The target is a nucleotidyltransferase family protein from Nitrobacteraceae, or possibly one domain of it. Its binding site is a mostly helical stretch with an adjoining loop, where aromatic and small side chains lie among charged ones.

Target sequence: MDMREEWLRDLAGWTSNNGSIRELWLFGSRADDTARPDSDVDLGLGLTAPVGDHDWARGNYYALGDQWQRELEAIVGRHVSLEAITPDEPGRAVVRKWVLLWRRDDEVKTENR

The starting design was an 84-residue minibinder: MKIKIVEDDDYLLIIIEEVSDEDAEEYKRRFGRYPEEDVDDELLELAREAAEERGFDPDTMEVRAVVDSEGTVKLIFRFRRKRQ

Structure prediction before any mutation:
């Protein structure tokens, strides 16, 4: 995967602060190791699933997605292609390679260390 | 006012951007209610009609407000598809 370490750290931080997002994935040329130095960063968002209450993650994505894209572009210093995805459904995802960058802990609150 | 309509197998989403200088917390402090509690009845009915025209159940309408980083209030209407 063709990503800077500071990008990975800052992307994880950003994603962890967004309750609508369960997973962050990399795809495209940087996941395939075919990127040029100025290539886009292609990011996929695994959104949080509804859980017995009114989870609004998909609505938030459509309402705030342009803002999220701009914030992510500020982190990596270039264009970000942003998509909501379902990588756990292989018959639905038609991309070459997905690299998991961050996943929310299933325990909402973990004992502080 | 910007309107975005997104449909998938489970839900219809209608996103309406209200032009506003206030964030949702300042709105509540001044008016005692969040912006989604003050949605115009005419807008609610238009959203229900749009949902019904697309095969979604207008009686399942749910509304939420979110505020972007510039303080713009956006309303999200969500409807479930009618069961056959």
């Amino acid at each position: 995967m063709d990503m800077r370490e500071e990008w990975l750290r800052d992307l994880a931080g950003w994603t962890s602060n967004n309750g609508s997002i369960r997973e962050l994935w990399l795809f495209g040329s940087r996941a395939d190791d075919t990127a040029r130095p100025d290539s886009d960063v292609d990011l996929g968002l695994g959104l949080t699933a509804p859980v017995g209450d009114h989870d609004w993650a998909r609505g938030n994505y459509y309402a705030l997605g342009d803002q999220w894209q701009r914030e992510l572009e500020a982190i990596v210093g270039r264009h970000v292609s942003l998509e909501a995805i379902t990588p756990d459904e292989p018959g639905r995802a038609v991309v070459r390679k997905w690299v998991l960058l961050w996943r929310r802990d299933d325990e909402v609150k973990t004992e502080n260390r | 006012m910007k309107i975005k309509i997104v449909e998938d197998d489970d839900y219809l989403l209608i996103i309406i951007e209200e032009v506003s200088d206030e964030d949702a917390e300042e709105y509540k402090r001044r008016f005692g209610r969040y912006p989604e509690e003050d949605v115009d009845d005419e807008l609610l009915e238009l959203a229900r009609e749009a949902a019904e025209e697309r095969g979604f159940d207008p009686d399942t309408m749910e509304v939420r407000a979110v505020v972007d980083s510039e303080g713009t209030v956006k309303l999200i209407f969500r409807f479930r598809r009618k069961r056959q």

The site ran from target residue D53 to E71, and the binder met it with four strands and nearby loops. All structures and outcomes here were computed rather than measured, with each swap's effect inferred from a predicted complex. Every step was built on the current lead, meaning the best design up to that point.

## Step 1: D8T and R64V

The first step replaced two charged binder residues. D8, in a loop, formed a salt bridge with the target's R58, while R64, on strand 3, lay against the target's W56. In this model, D8T and R64V appeared to leave the binder far worse at binding.

No reliable pose emerged, so there were no new contacts to inspect. Threonine cannot form a salt bridge, and valine has much less reach than arginine for covering a tryptophan ring. Either loss could have been responsible. The starting design remained the lead.

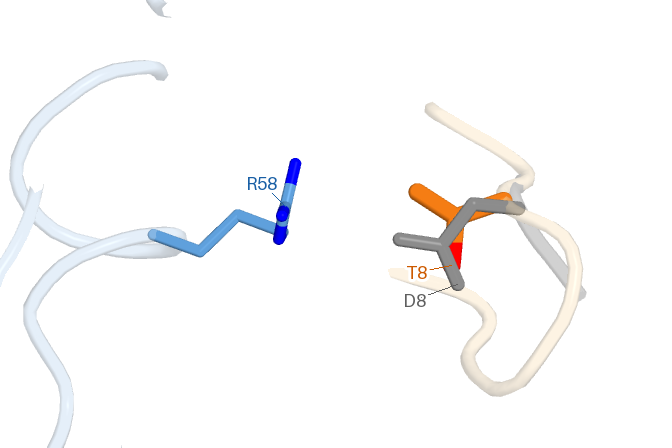
D8T overlaid on the earlier pose near target R58, with the old side chain in gray, the new one in orange and target residues in blue. These views use one predicted model apiece and draw its polar contacts as dashes; the text counts only contacts that most of the models share.

## Step 2: V6A and L13Y

The binder's V6, on strand 1, touched the target's Y62. Next door on strand 2, L13 rested on target R58, G59 and Y62. Swapping in V6A and L13Y was predicted to give an about equally good binder, and the lead stayed unchanged.

Both new residues kept their predecessors' partners, and binder D8 picked up packing against R58. The patch seemed to tolerate one smaller and one larger side chain, although a loss at one position could have hidden a gain at the other.

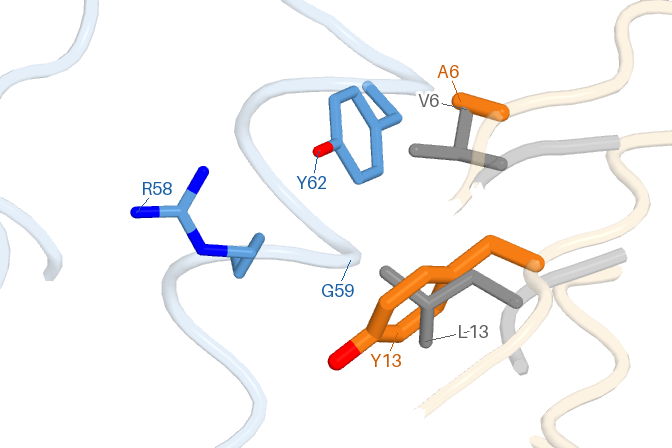
L13Y and V6A beside the target's R58, G59 and Y62.

## Step 3: V63I and R64K

These conservative swaps fell on the binder's strand 3, where V63 only grazed the target's W56 and R64 sat against it. Placed in the current lead, V63I and R64K seemed inconsequential for predicted binding, and they were not kept.

Isoleucine stayed at the fringe, lysine maintained the contact with W56, and binder D8 again leaned on R58. Like arginine, lysine offers a long chain with a positive tip, which probably made it a fair substitute beside an aromatic ring.

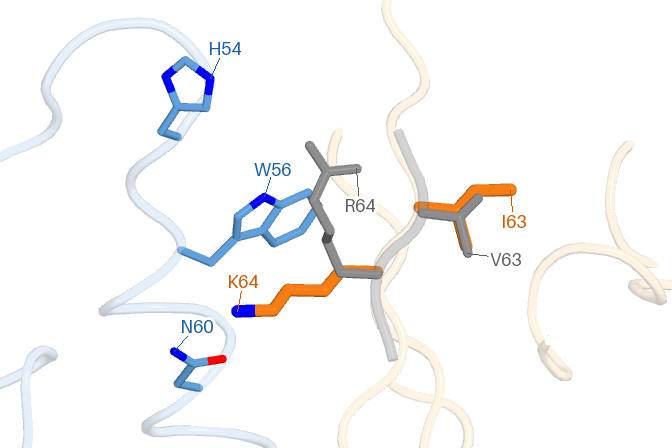
R64K and V63I near the target's H54, W56 and N60.

## Step 4: L13Y and E62D

L13Y returned at the binder position over target R58, G59 and Y62. With it came E62D, which shortened a strand 3 glutamate that touched the target's W56. Computed affinity was neither gained nor lost to any real degree, so the lead held.

Y13 covered the same patch as leucine, and the binder's D62 still reached W56. With the negative charge preserved, glutamate's extra carbon appeared dispensable.

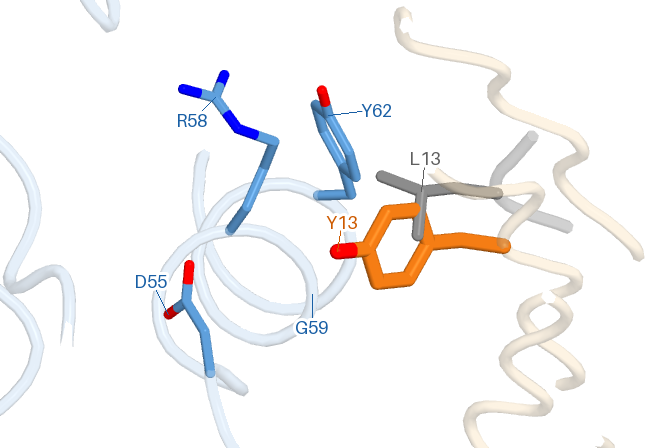
L13Y with the target's D55, R58, G59 and Y62.

## Step 5: L13K and V66I

L13K put a positive charge where the binder's leucine had met target R58, G59 and Y62. V66I enlarged a strand 3 residue in contact with the target's L64. The resulting binder was expected to bind far less avidly than the current lead, and was dropped.

Its position on the target could not be predicted with confidence. A lysine near R58 would bring like charges together and give up leucine's compact hydrophobic surface. That is a plausible cause, though crowding by the isoleucine cannot be excluded.

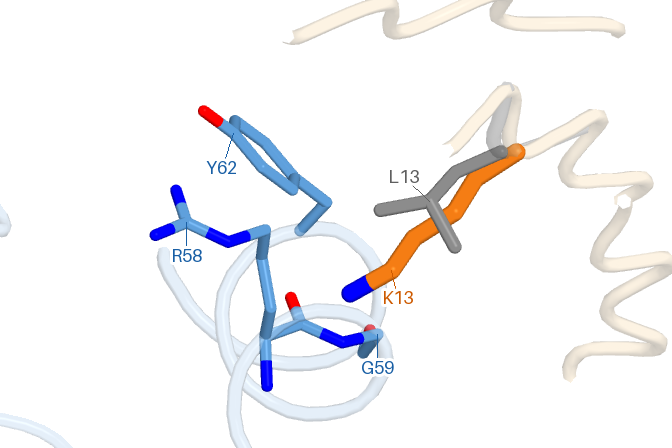
L13K overlaid on the earlier pose, with target R58, G59 and Y62.

## Step 6: Y27R and R64G

The binder's Y27, in helix 1, had no consistent contact with the target, whereas its R64 lay on target W56. In terms of predicted binding, Y27R with R64G was a step backward, and neither was retained.

R27 also made no steady contact, and G64 hardly reached W56. Binder D8 gained packing on R58, but binder R78 lost its hydrogen bond to the target's D55 backbone, and binder E62 ended up near the like-charged target D53. Removing the side chain at 64 probably loosened this end of the interface, although glycine's flexibility or the helix swap may also have affected the fold.

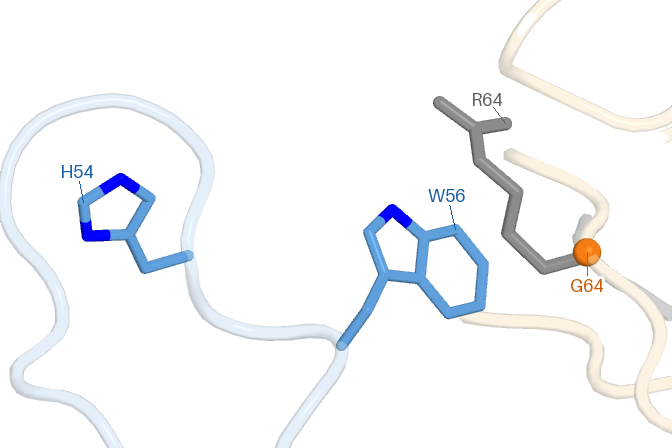
R64G near the target's H54 and W56.

## Step 7: L13E and K74L

This time a negative charge replaced binder L13 over target R58, G59 and Y62. On strand 4, leucine replaced K74, which both touched the target's A63 and hydrogen bonded to its backbone. In the model, L13E and K74L left the binder much worse at binding, so the lead stood.

The prediction gave no trustworthy pose. Glutamate might look like a partner for R58, but it would also sit against G59 and Y62, where shedding its water could be costly. Leucine, meanwhile, could not supply lysine's hydrogen bond. The two effects could not be separated.

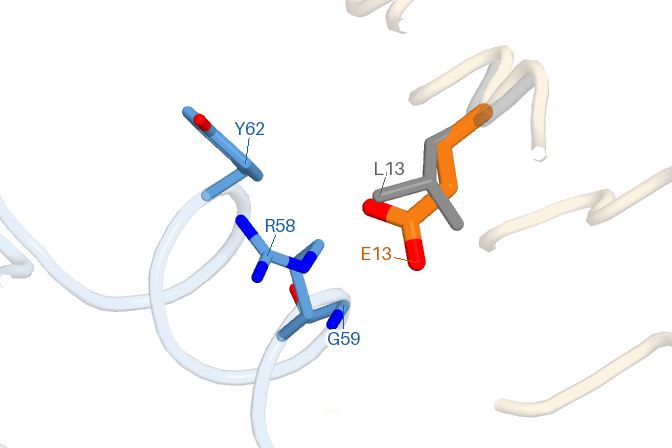
L13E overlaid on the earlier pose, with target R58, G59 and Y62.

## Step 8: K74F and I76M

Both swaps were on the binder's strand 4. K74 held the target's A63 through packing and a backbone hydrogen bond, and I76 spanned target W56, G59 and A63. Swapping in K74F and I76M was predicted to yield about as good a binder, and they were not carried forward.

F74 gave up the hydrogen bond but lay across both A63 and target L64. M76 kept W56 and G59 while losing A63, and binder L13 slipped off Y62. The ring's broader hydrophobic contact may have offset these losses. Evidently the hydrogen bond from position 74 was not essential in the model.

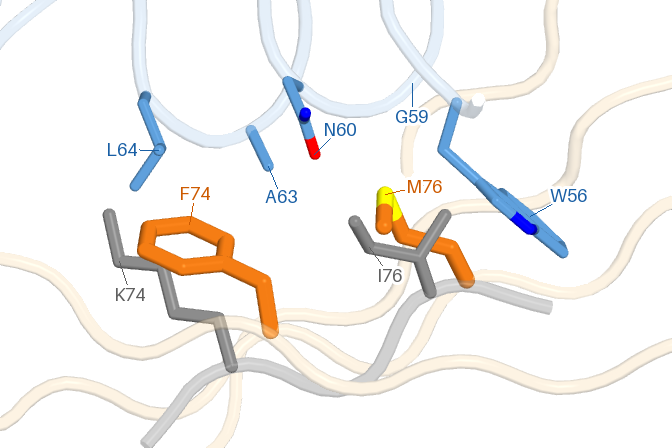
I76M and K74F against the target's W56, G59, N60, A63 and L64.

## Step 9: L13S and I15F

These binder residues sat side by side on strand 2, L13 over target R58, G59 and Y62, and I15 over Y62 and A63. In the current lead, L13S and I15F seemed strongly unfavorable to predicted binding, and both were discarded.

No dependable pose was found. Serine would leave much of leucine's patch uncovered, while a rigid phenylalanine might not fit where isoleucine had. Either could have disrupted the packing around Y62.

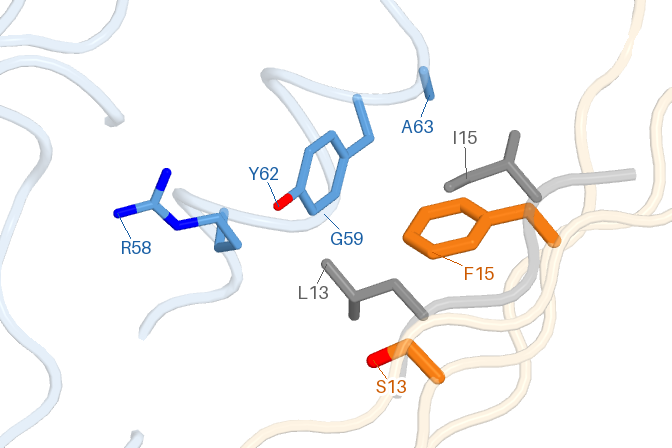
I15F and L13S overlaid on the earlier pose, with target R58, G59, Y62 and A63.

## Step 10: L13Y and E62V

L13Y again altered the binder residue over target R58, G59 and Y62, now alongside E62V at the glutamate touching target W56. As a result, predicted affinity was lost, and the lead did not change.

Both residues kept their partners, so the contacts did not explain the decline. However, this design differed from step 4 only in having valine rather than aspartate at binder position 62, which points to a preference for an acidic or polar residue there. Perhaps it helped organize the binder's nearby arginines.

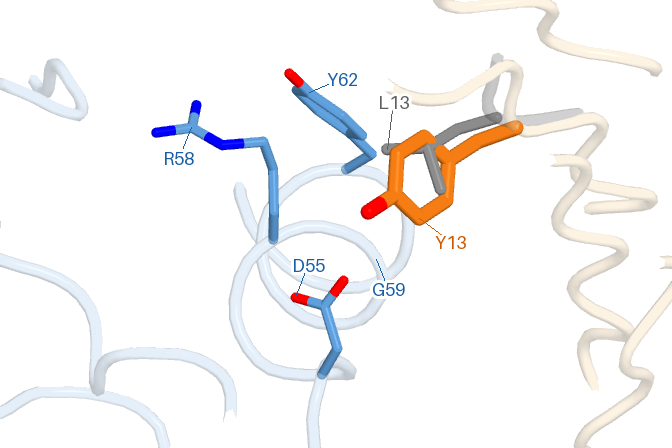
L13Y shown with target D55, R58, G59 and Y62.

## Step 11: K4R and S69T

The binder's K4, on strand 1, hydrogen bonded to the backbone of target Y62. Its loop residue S69 rested on target Q67 and made a backbone hydrogen bond to it. With K4R and S69T, the binder was expected to bind less avidly than the current lead, so the pair was set aside.

All those interactions survived, leaving no clear cause. Both replacements were bulkier, and threonine's branch may have suited the loop less well, but neither was tested alone.

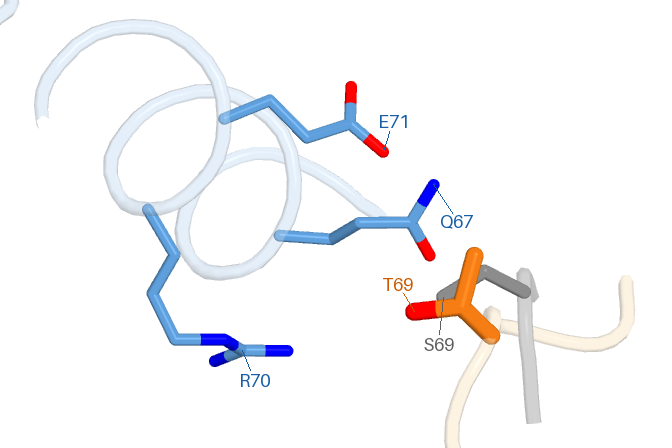
S69T beside the target's Q67, R70 and E71.

## Step 12: Y11R and L13Y

Y11, on the binder's strand 2, had no lasting contact with the target. It became arginine, while L13, over target R58, G59 and Y62, became tyrosine. In terms of predicted binding, this was an improvement, and the design became the current lead.

R11 made no steady contact either, and Y13 kept the usual partners. The difference appeared at binder D8, which now touched the target's Y62 and hydrogen bonded to it. The two swaps may have settled that loop into a better position. L13Y had brought no gain with its earlier companions, which suggests that R11 contributed indirectly, alone or together with the tyrosine.

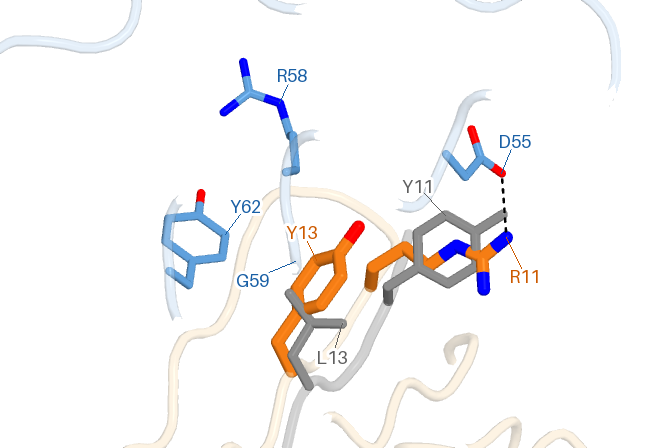
L13Y and Y11R near the target's D55, R58, G59 and Y62.

## Step 13: V66T and I76V

In the new lead, binder V66 touched target L64, and binder I76 covered target W56, G59 and A63. In this model, V66T and I76V appeared to leave the binder worse at binding, and they were not kept.

T66 still met L64, but V76 reached only W56. An added hydrogen bond from binder S69 to target Q67 did not make up the difference. Glycine and alanine leave a shallow space on a helix, and valine was probably too short to fill it. Placing threonine's hydroxyl beside a leucine may have cost something too.

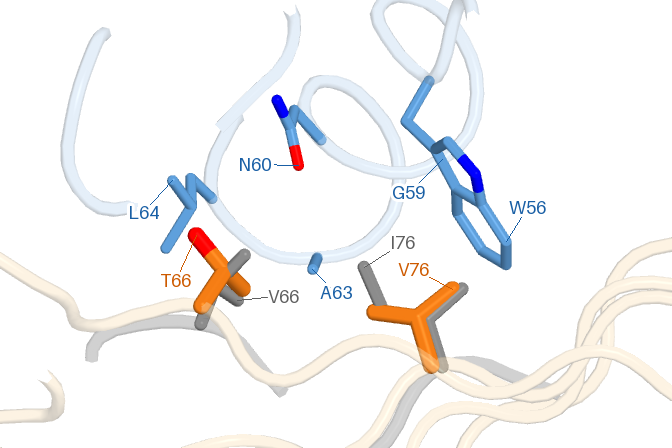
I76V and V66T facing the target's W56, G59, N60, A63 and L64.

## Step 14: A65V and S69D

The binder's A65, on strand 3, made no regular contact, while S69 lay against target Q67 and shared a backbone hydrogen bond with it. Swapping in A65V and S69D was predicted to give an equally good binder, more or less, and the lead stayed.

V65 remained out of contact. D69 preserved the Q67 interactions and formed a salt bridge with target R70, but also came close to the negative target E71. The attraction and repulsion may have roughly cancelled.

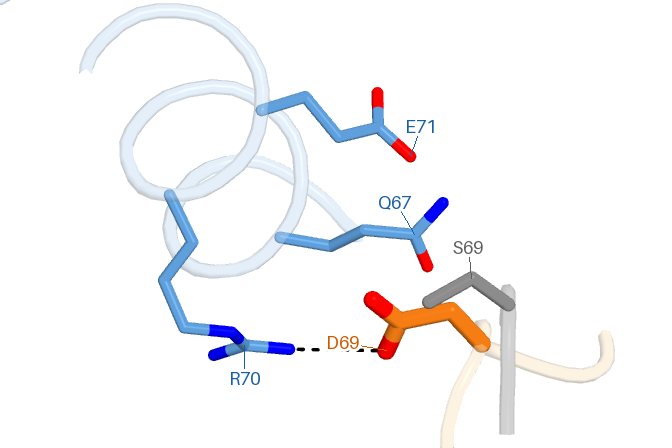
S69D among the target's Q67, R70 and E71.

## Step 15: D8E and R29N

By now binder D8 touched target R58 and Y62, with a salt bridge to the former and a hydrogen bond to the latter. Binder R29, in helix 1, had no steady target contact. Placed in the current lead, D8E and R29N seemed favorable to predicted binding, and both were adopted.

E8 made the same interactions as aspartate, and N29 stayed off the interface, so the contacts offered no direct explanation. Glutamate's extra reach may have eased the geometry, but the helix swap could equally have helped.

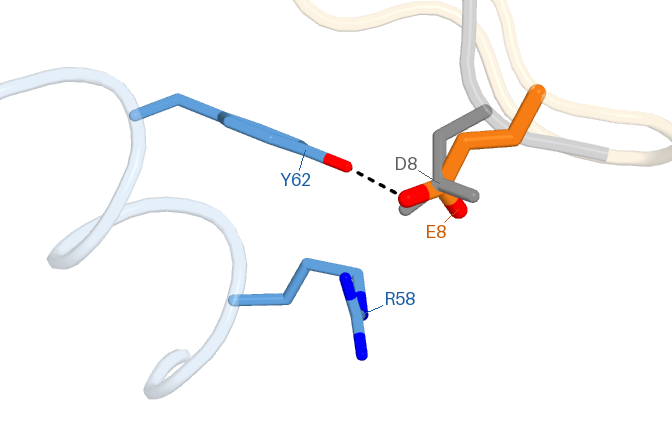
D8E with the target's R58 and Y62.

## Step 16: E8D and K74T

E8D restored aspartate at the binder position engaging target R58 and Y62. K74T shortened the binder lysine that touched target A63 and hydrogen bonded to its backbone. As a result, computed affinity fell, and the lead was retained.

D8 kept the salt bridge and its Y62 interactions but no longer packed against R58. T74 lost the hydrogen bond and only brushed A63, without the compensating contact phenylalanine had made in step 8. Both changes plausibly contributed, so this did not establish glutamate's advantage by itself.

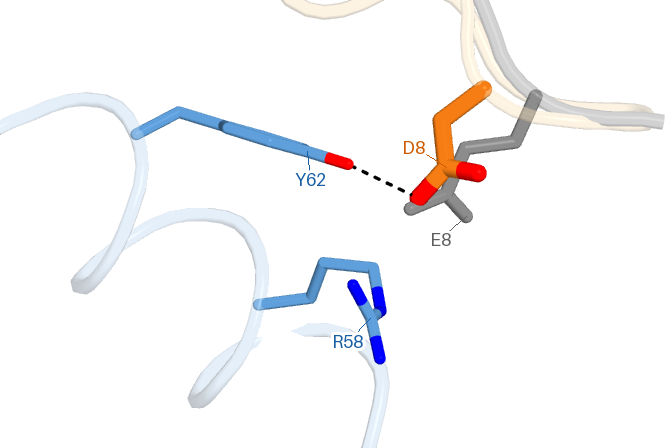
E8D beside the target's R58 and Y62.

## The resulting design

The best design came from step 15 and carried D8E, Y11R, L13Y and R29N. It was predicted to bind far better than the start, with a confidently modelled interface.

Final sequence: MKIKIVEEDDRLYIIIEEVSDEDAEEYKNRFGRYPEEDVDDELLELAREAAEERGFDPDTMEVRAVVDSEGTVKLIFRFRRKRQ

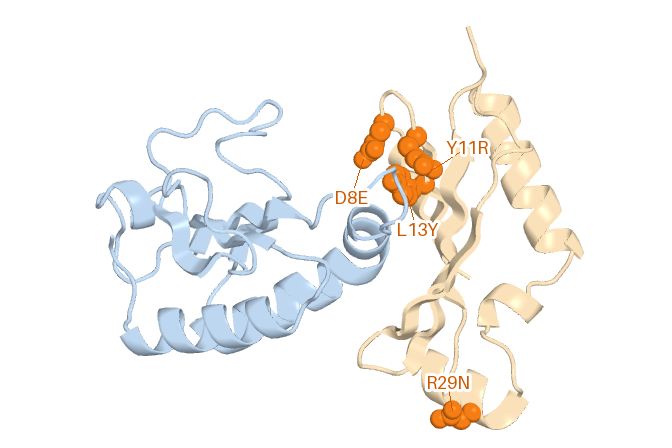
The whole final complex, with the target in pale blue, the binder in pale orange and side chains that differ from the start as orange spheres.

## What this target wants

Around target R58 and Y62, the predictions favored an acid at binder position 8, ideally engaging both, and leucine or tyrosine at 13. Binder V6 and I15 completed the packing on Y62, and K4 bonded to its backbone. Designs with a charged or small polar residue at 13 fared very poorly, though each carried a second swap.

Around target W56, they favored arginine or lysine at binder position 64 and an acid rather than valine at 62. In the final model, binder R78 also lay on W56 and bonded to the backbones of target D53 and D55, while binder R80 formed a salt bridge with D53.

Along target G59, A63 and L64, the predictions favored substantial side chains: isoleucine or methionine at binder position 76, lysine or phenylalanine at 74, and valine at 66. Designs that shortened 64, 74 or 76 lost ground. Near target Q67, serine at binder position 69 was sufficient, and an acid there met repulsion as well as attraction. Finally, both predicted gains included a swap with no steady target contact, so positions outside the interface also deserve attention.